User: The target is the nucleotidyltransferase domain-containing protein from Sedimentibacter.

Target sequence: MINSILINYKLINELKIHENLKEDILKCVQIIVAERIPIKKIGLFGSCSRGEANATSDIDLVVITNHQTTRVERGLIFDAVNCIDLNTKCDIVFYTDEQLISSSRWFEKSIKENVIWIGGI

Starting minibinder: MSPEERRRRENRILRRSYLRVYRMARINLRKAERRIAAIRAAGDSAEARAAVAFQERKKKMFKELIERYKRLIEAQ

This is the structural model for those sequences.
């Protein structure tokens, strides 16, 4: 069975950020959803999600998986995204739903507060 | 499928992914080099220096990817 992720193109297009960042976000998401890992949903966080990004801001993506990813899987996906000719750098973090929801650490809390879910099953 | 056959297929898939990253990073390193040359040929301004600095950071990243993935490919 082919795993399908629906990308919310309208939501990405409506973001209040530079068009170059929208283009980069779409490229990154398309590469990530093509990977052979059990992706449940993908969110945008950081300055792009808070409306604080300038044209050179990093893209921050969170990938929710059904099962814990390995370091090799995460590294390959990060490199697959960042080896293309982006206008900026894309950082990617991985969690299961349980890991993100249950964490009280400030980093995971900051994600939960402002994440915009831009793709999912 | 046997466990050995599954492992061989997984290794082939992984090798293809490594080659894709390696090749793309090489292509984009060359593009960054060409951009730097073009920016410098056009003049020397604060904007030009900032644009070169950005391309130099990308070159560093691509060089690191090239070396890492060369080793990963060779280890298979």

Advisor: All structures and binding changes here are computed, and none is confirmed by measurement.

User: In the binder's first helix, Met24 rests against target Cys83 and Ile84, and Asn28 hydrogen-bonds to the Cys83 backbone. How do M24N and N28F together affect the predicted favourability of binding?

Advisor: It goes down. Asn24 keeps only Cys83, while Phe28 lies against target Ile84 and Asp85 but cannot make the hydrogen bond. Either loss could be responsible.

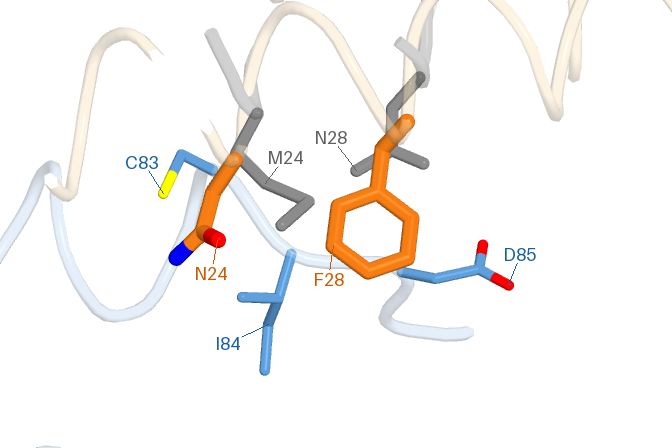
M24N and N28F beside target Cys83, Ile84 and Asp85, with old side chains gray, new ones orange and target residues blue. Here and below, any dashes link polar atoms that lie close in one sampled model; the text follows the consensus of the predictions, so the two can differ.

User: Predict the consequence of N28K alone, replacing that same backbone-bonding asparagine.

Advisor: Probably much weaker engagement, with no reliable placement of the binder. A long, charged lysine may be unable to reproduce the short amide's bond.

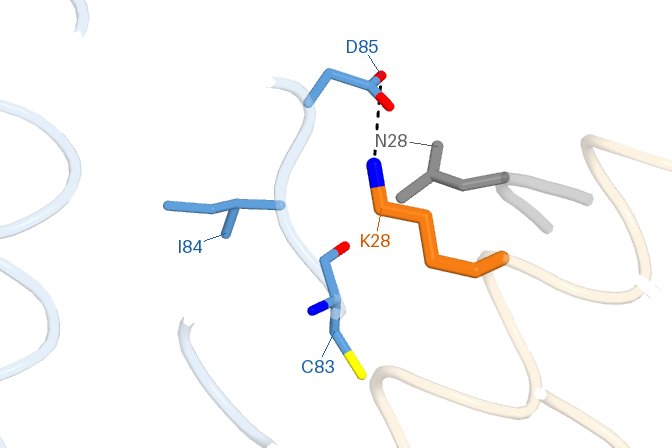
N28K near target Cys83, Ile84 and Asp85.

User: State how M24Y, at the methionine touching target Cys83 and Ile84, alters the interaction.

Advisor: The predicted interaction is greatly diminished, and the binding mode becomes uncertain. A rigid ring may not fit where flexible methionine does.

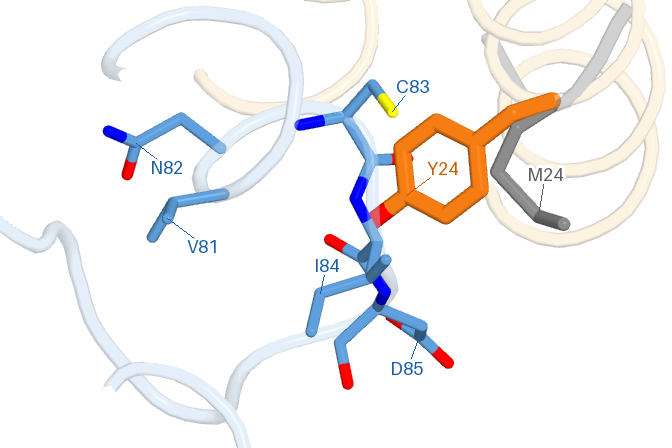
M24Y beside target residues Val81 through Asp85.

User: Phe62, in the binder's second helix, sits against target Cys83. Would F62L make the binder better?

Advisor: Probably not; it looks worse. Leucine still reaches Cys83, but the binder adopts a different pose. The broader aromatic face may help seat it.

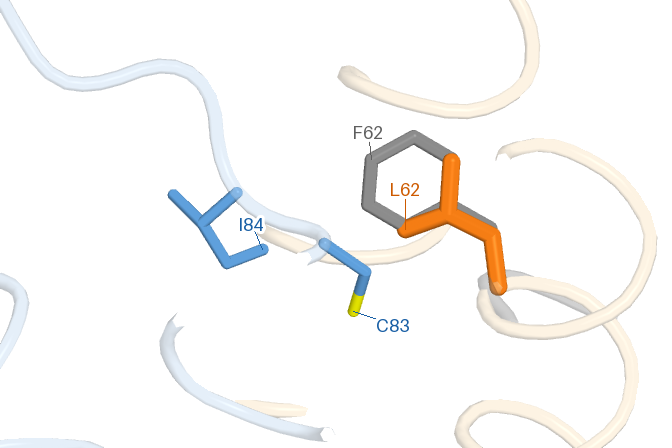
F62L near target Cys83 and Ile84.

User: Binder Phe54 grazes target Asn87, and binder Lys63 has no lasting contact. Is the F54H, K63E variant stronger or weaker than the incumbent?

Advisor: Neither; it is predicted to be about on par, so the incumbent stays. His54 also just brushes Asn87, and Glu63 stays clear of the target, which fits the lack of effect.

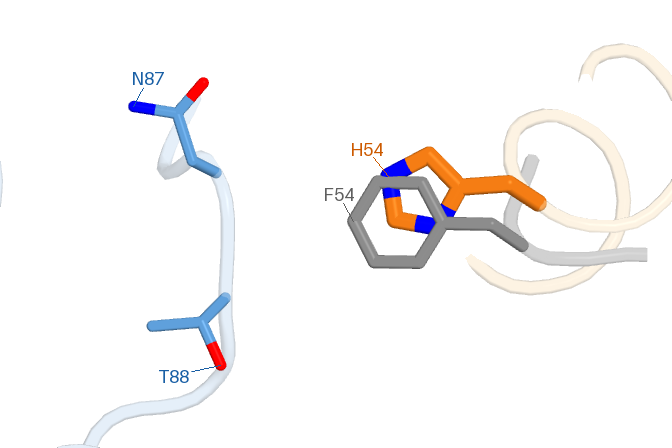
F54H near target Asn87 and Thr88.

User: Arg35, in the binder's first helix, forms a salt bridge with target Asp85, while Phe62 meets Cys83. What do R35N and F62W do to the favourability of binding?

Advisor: It is predicted to fall steeply. The pose changes, Asn35 holds no contact, and Trp62 only skims target Leu76 and Asp79. The lost charge, the larger ring or both could be responsible.

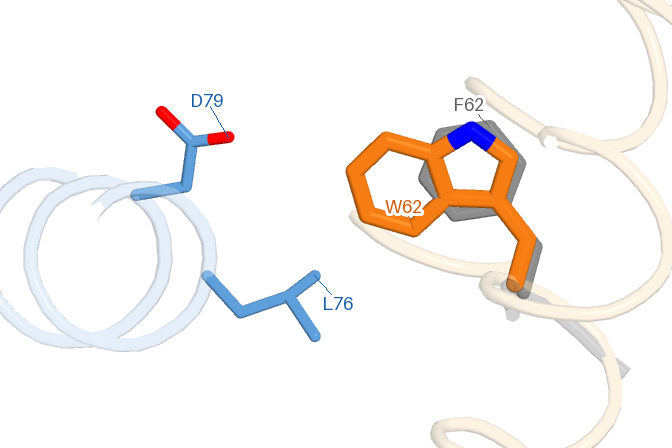
F62W with target Leu76 and Asp79.

User: Binder Asn28 bonds to the target's Cys83 backbone, and Arg35 pairs with its Asp85. Predict the consequence of N28F with R35K.

Advisor: Probably far weaker engagement, with no dependable arrangement of the complex. Phe28 removes the hydrogen bond, and lysine, though positive, lacks arginine's reach and forked tip. Their shares cannot be separated.

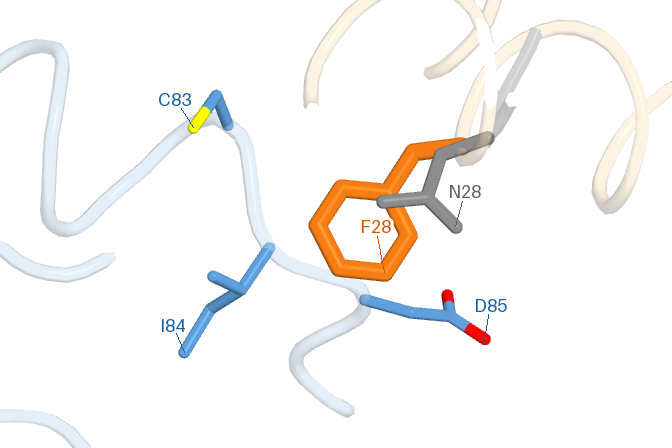
N28F beside target Cys83, Ile84 and Asp85.

User: Arg20, in the binder's first helix, pairs with target Glu35. Lys58, in the second, pairs with target Asp85 and bonds to the Leu86 backbone. How do R20I and K58M alter the interaction?

Advisor: It is sharply diminished in the prediction, and no convincing pose emerges. Neither replacement can form a salt bridge, a plausible cause, though neither is tested alone.

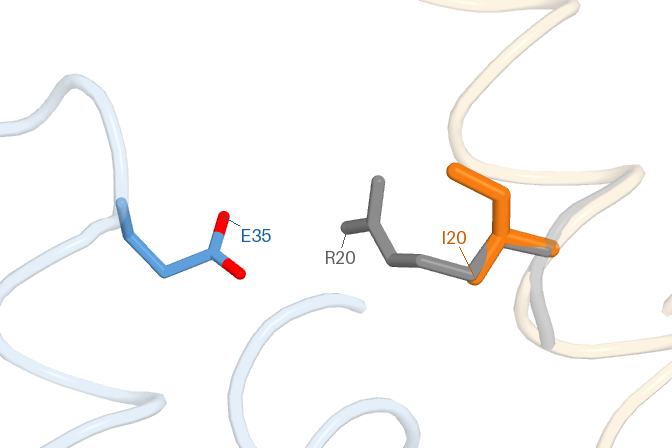
R20I near target Glu35.

User: Would M24F, at the methionine lying against target Cys83 and Ile84, make the binder better?

Advisor: Probably not; it looks much worse, and its placement is unresolved. Tyrosine behaves similarly, suggesting that the trouble is the ring's bulk more than a hydroxyl.

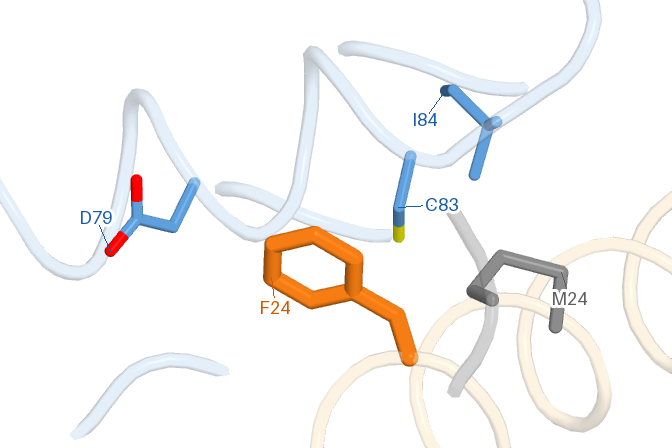
M24F with target Asp79, Cys83 and Ile84.

User: Binder Phe54 lightly touches target Asn87, and Arg68, in the second helix, forms a salt bridge with target Asp79. Is the F54H, R68L variant stronger or weaker?

Advisor: Much weaker, by prediction, with no trustworthy pose. F54H appears tolerated alongside K63E, so suspicion falls on losing Arg68's charge, although that mutation is not isolated.

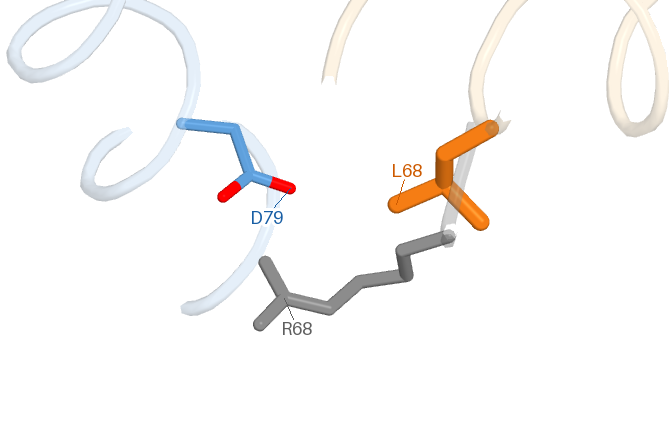
R68L near target Asp79.

User: How does R35I alone, at the arginine paired with target Asp85, affect the favourability of binding?

Advisor: The computed favourability drops a long way, and the binder has no clear position. Isoleucine offers the carboxylate neither charge nor hydrogen bonds, so that salt bridge likely matters.

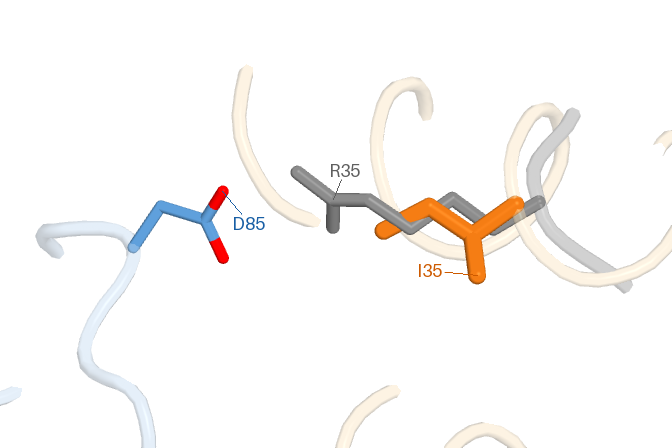
R35I near target Asp85.

User: Binder Lys58 engages target Asp85 and the Leu86 backbone. Predict the consequence of K58R.

Advisor: Probably much weaker engagement, with the pose left uncertain. The charge is preserved, so the larger tip may fit poorly in this particular design, but no contacts confirm that.

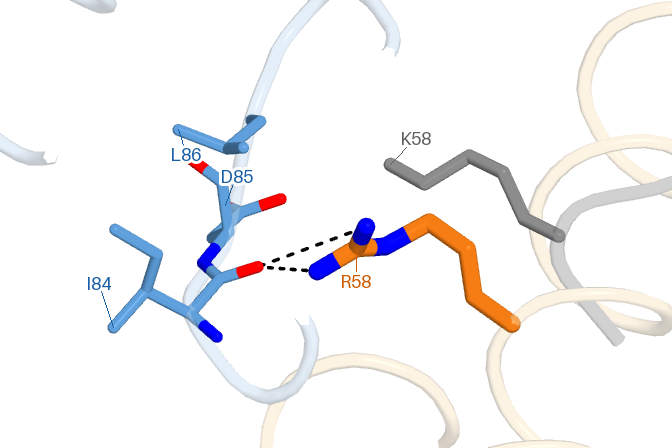
K58R beside target Ile84, Asp85 and Leu86.

User: Tyr69, in the binder's second helix, leans on target Leu76 and Asp79 and hydrogen-bonds to the latter. State how Y69R alters the interaction.

Advisor: The modelled interaction is greatly diminished. Arg69 touches Asp79 and forms a salt bridge with it, but loses Leu76, as do binder Ser17 and Tyr18. The ion pair apparently cannot replace the ring's packing.

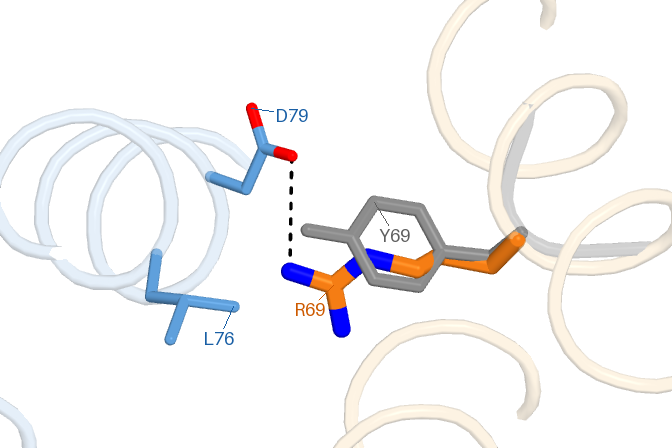
Y69R with target Leu76 and Asp79.

User: Met61, also in the second helix, rests on target Asn82. Would M61R make the binder better?

Advisor: Probably, yes, and this variant becomes the incumbent. Arg61 hydrogen-bonds to the Asn82 backbone. A long donor likely suits this spot near the end of the target helix, where carbonyls tend to be exposed.

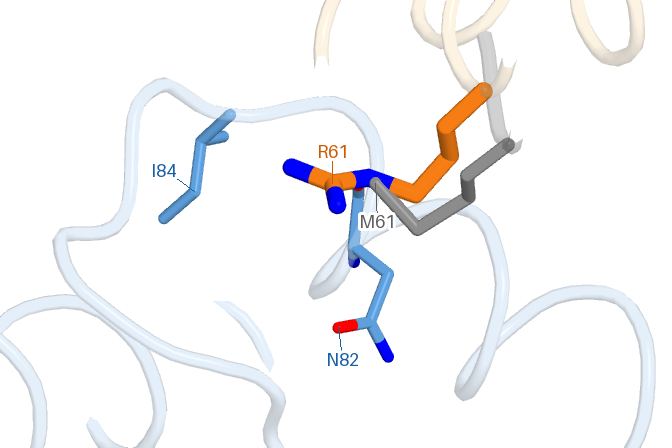
M61R near target Asn82 and Ile84.

User: Arg9, in the binder's first helix, lies close to the like-charged target Arg36. Is R9A stronger or weaker than the incumbent carrying Arg61?

Advisor: Neither; the prediction is about level, and the mutation is not kept. Ala9 makes no persistent contact, and the repulsion it removes presumably costs little.

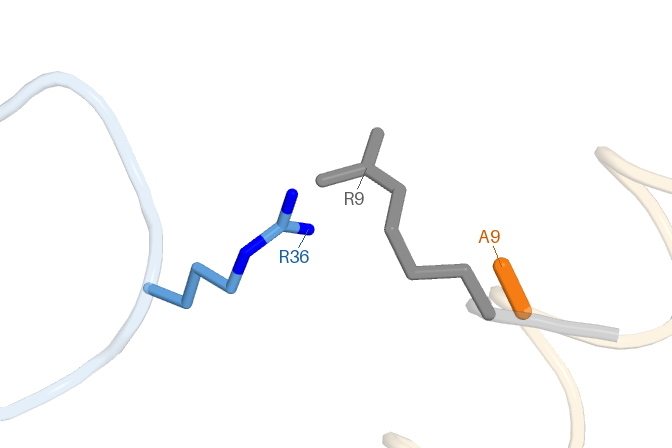
R9A near target Arg36.

User: How does Y69D, replacing the tyrosine against target Leu76 and Asp79, affect the favourability of binding?

Advisor: It is expected to fall sharply. Asp69 puts negative charge beside Asp79. Binder Leu14 and Leu65 gain contacts with target Leu76 and Asn82, but Ser17, Val21 and Met24 lose their hold on target Leu76, Ala80 and Ile84, respectively. Repulsion probably compounds the loss of the ring.

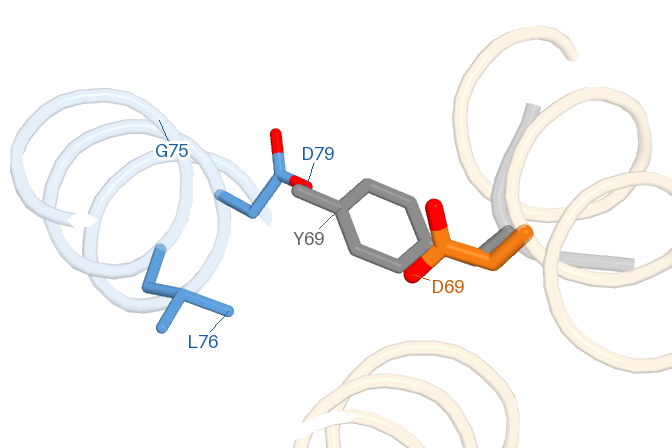
Y69D with target Gly75, Leu76 and Asp79.

User: Leu65, in the binder's second helix, nestles against target Asp79 and Cys83. Predict the consequence of L65A.

Advisor: Probably far weaker engagement. Ala65 scarcely reaches Cys83, likely leaving a gap. New contacts from binder Ala25 to Cys83 and Phe54 to target Thr88 do not appear to compensate.

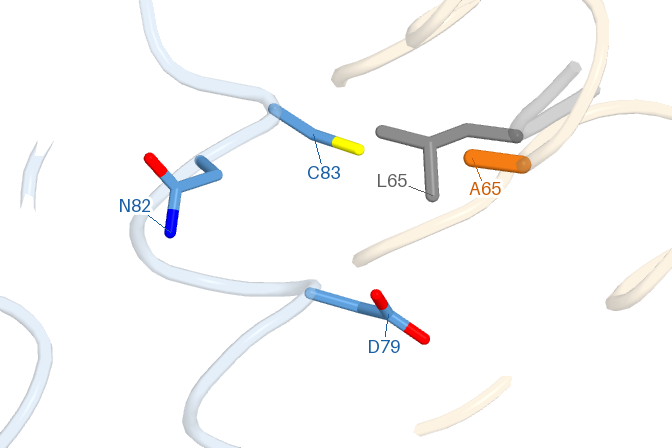
L65A beside target Asp79, Asn82 and Cys83.

User: In the incumbent, Arg35 pairs with target Asp85, and Phe62 covers target Cys83 and Ile84. How do R35A and F62L alter the interaction?

Advisor: It is predicted to be greatly diminished. Ala35 loses the salt bridge, Leu62 retains only Cys83, and binder Asn28 no longer lies against Asp85. Both mutations plausibly contribute, given the earlier single changes at these positions.

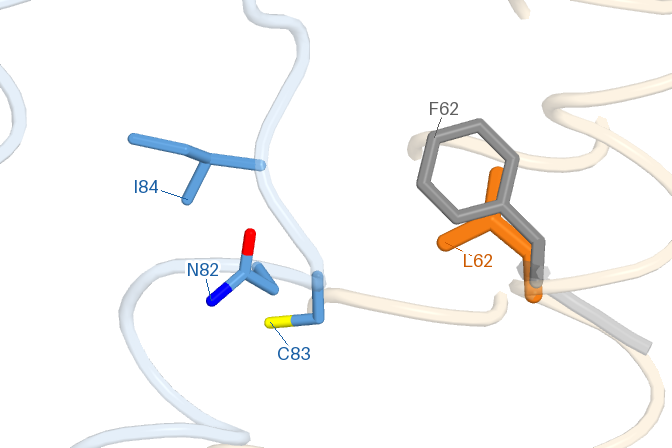
F62L near target Asn82, Cys83 and Ile84.

User: The incumbent's Phe54 rests on target Asn87, while Lys58 engages Asp85 and the Leu86 backbone. Would F54H with K58R make the binder better?

Advisor: Probably, yes, by a wide margin, and this variant takes over. His54 and Arg58 both touch and hydrogen-bond to Asn87. Arg58 also keeps the Asp85 salt bridge and bonds to the backbones of Asp85 and Leu86.

The pose shifts. Binder Glu10 gains a salt bridge with target Arg71 and contact with Val72, Ile13 moves from target Arg36 to Leu76, Ser17 leaves Leu76, and Arg9 moves away from Arg36.

Without Arg61, K58R alone looks much worse and F54H with K63E looks neutral. The gain therefore seems to depend on the combination, perhaps including Arg61, and neither mutation earns the credit alone.

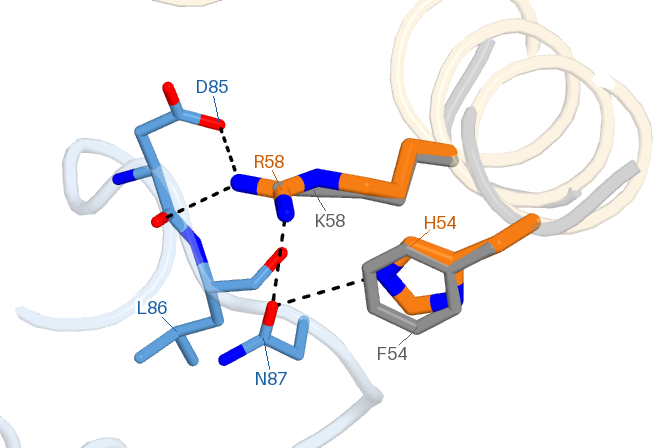
F54H and K58R beside target Asp85, Leu86 and Asn87.

User: Which design is best overall?

Advisor: The one carrying F54H, K58R and M61R. It is predicted to bind far better than the start, with a confidently modelled interface.

Final sequence: MSPEERRRRENRILRRSYLRVYRMARINLRKAERRIAAIRAAGDSAEARAAVAHQERRKKRFKELIERYKRLIEAQ

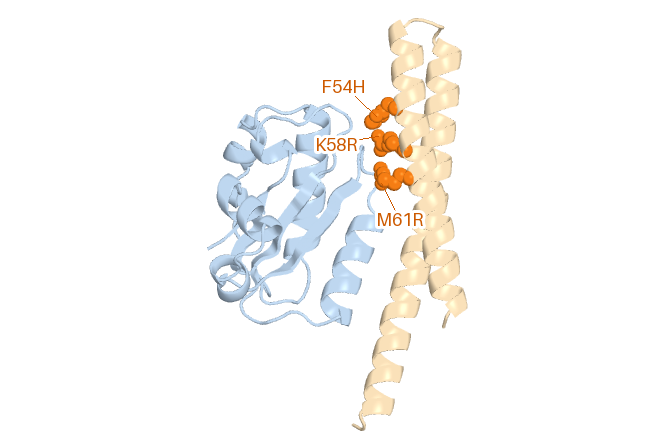
The final complex, with the target pale blue, the binder pale orange and side chains that differ from the start as orange spheres.

User: What does this target want from a binder?

Advisor: The predictions favor hydrogen-bond donors and positive charge along the target's Asp85 to Asn87 loop. Binder Arg35 pairs with Asp85, His54 and Arg58 together engage Asn87, and Arg61 now bonds to the Leu86 backbone while lying against Thr88 and Lys89. Nearby, the short amide of binder Asn28 bonds to the target's Cys83 backbone.

Along the target helix and into that loop, they favor well-fitted packing: flexible Met24 on Cys83, Leu65 on Asn82, Phe62 on Asp85, and Tyr69, which lies against Asp79 and hydrogen-bonds to it and Asn82. The binder's first helix adds Val21 across Asp79, Asn82 and Cys83, Ile13 on Leu76, and Glu10 opposite Arg71.

They disfavor rings at binder position 24, replacing Asn28 or Arg35, shrinking Phe62 or Leu65, and either charge at 69. Arginine at 58 is favored only in the company of His54 and Arg61, so neighbouring changes are best judged together.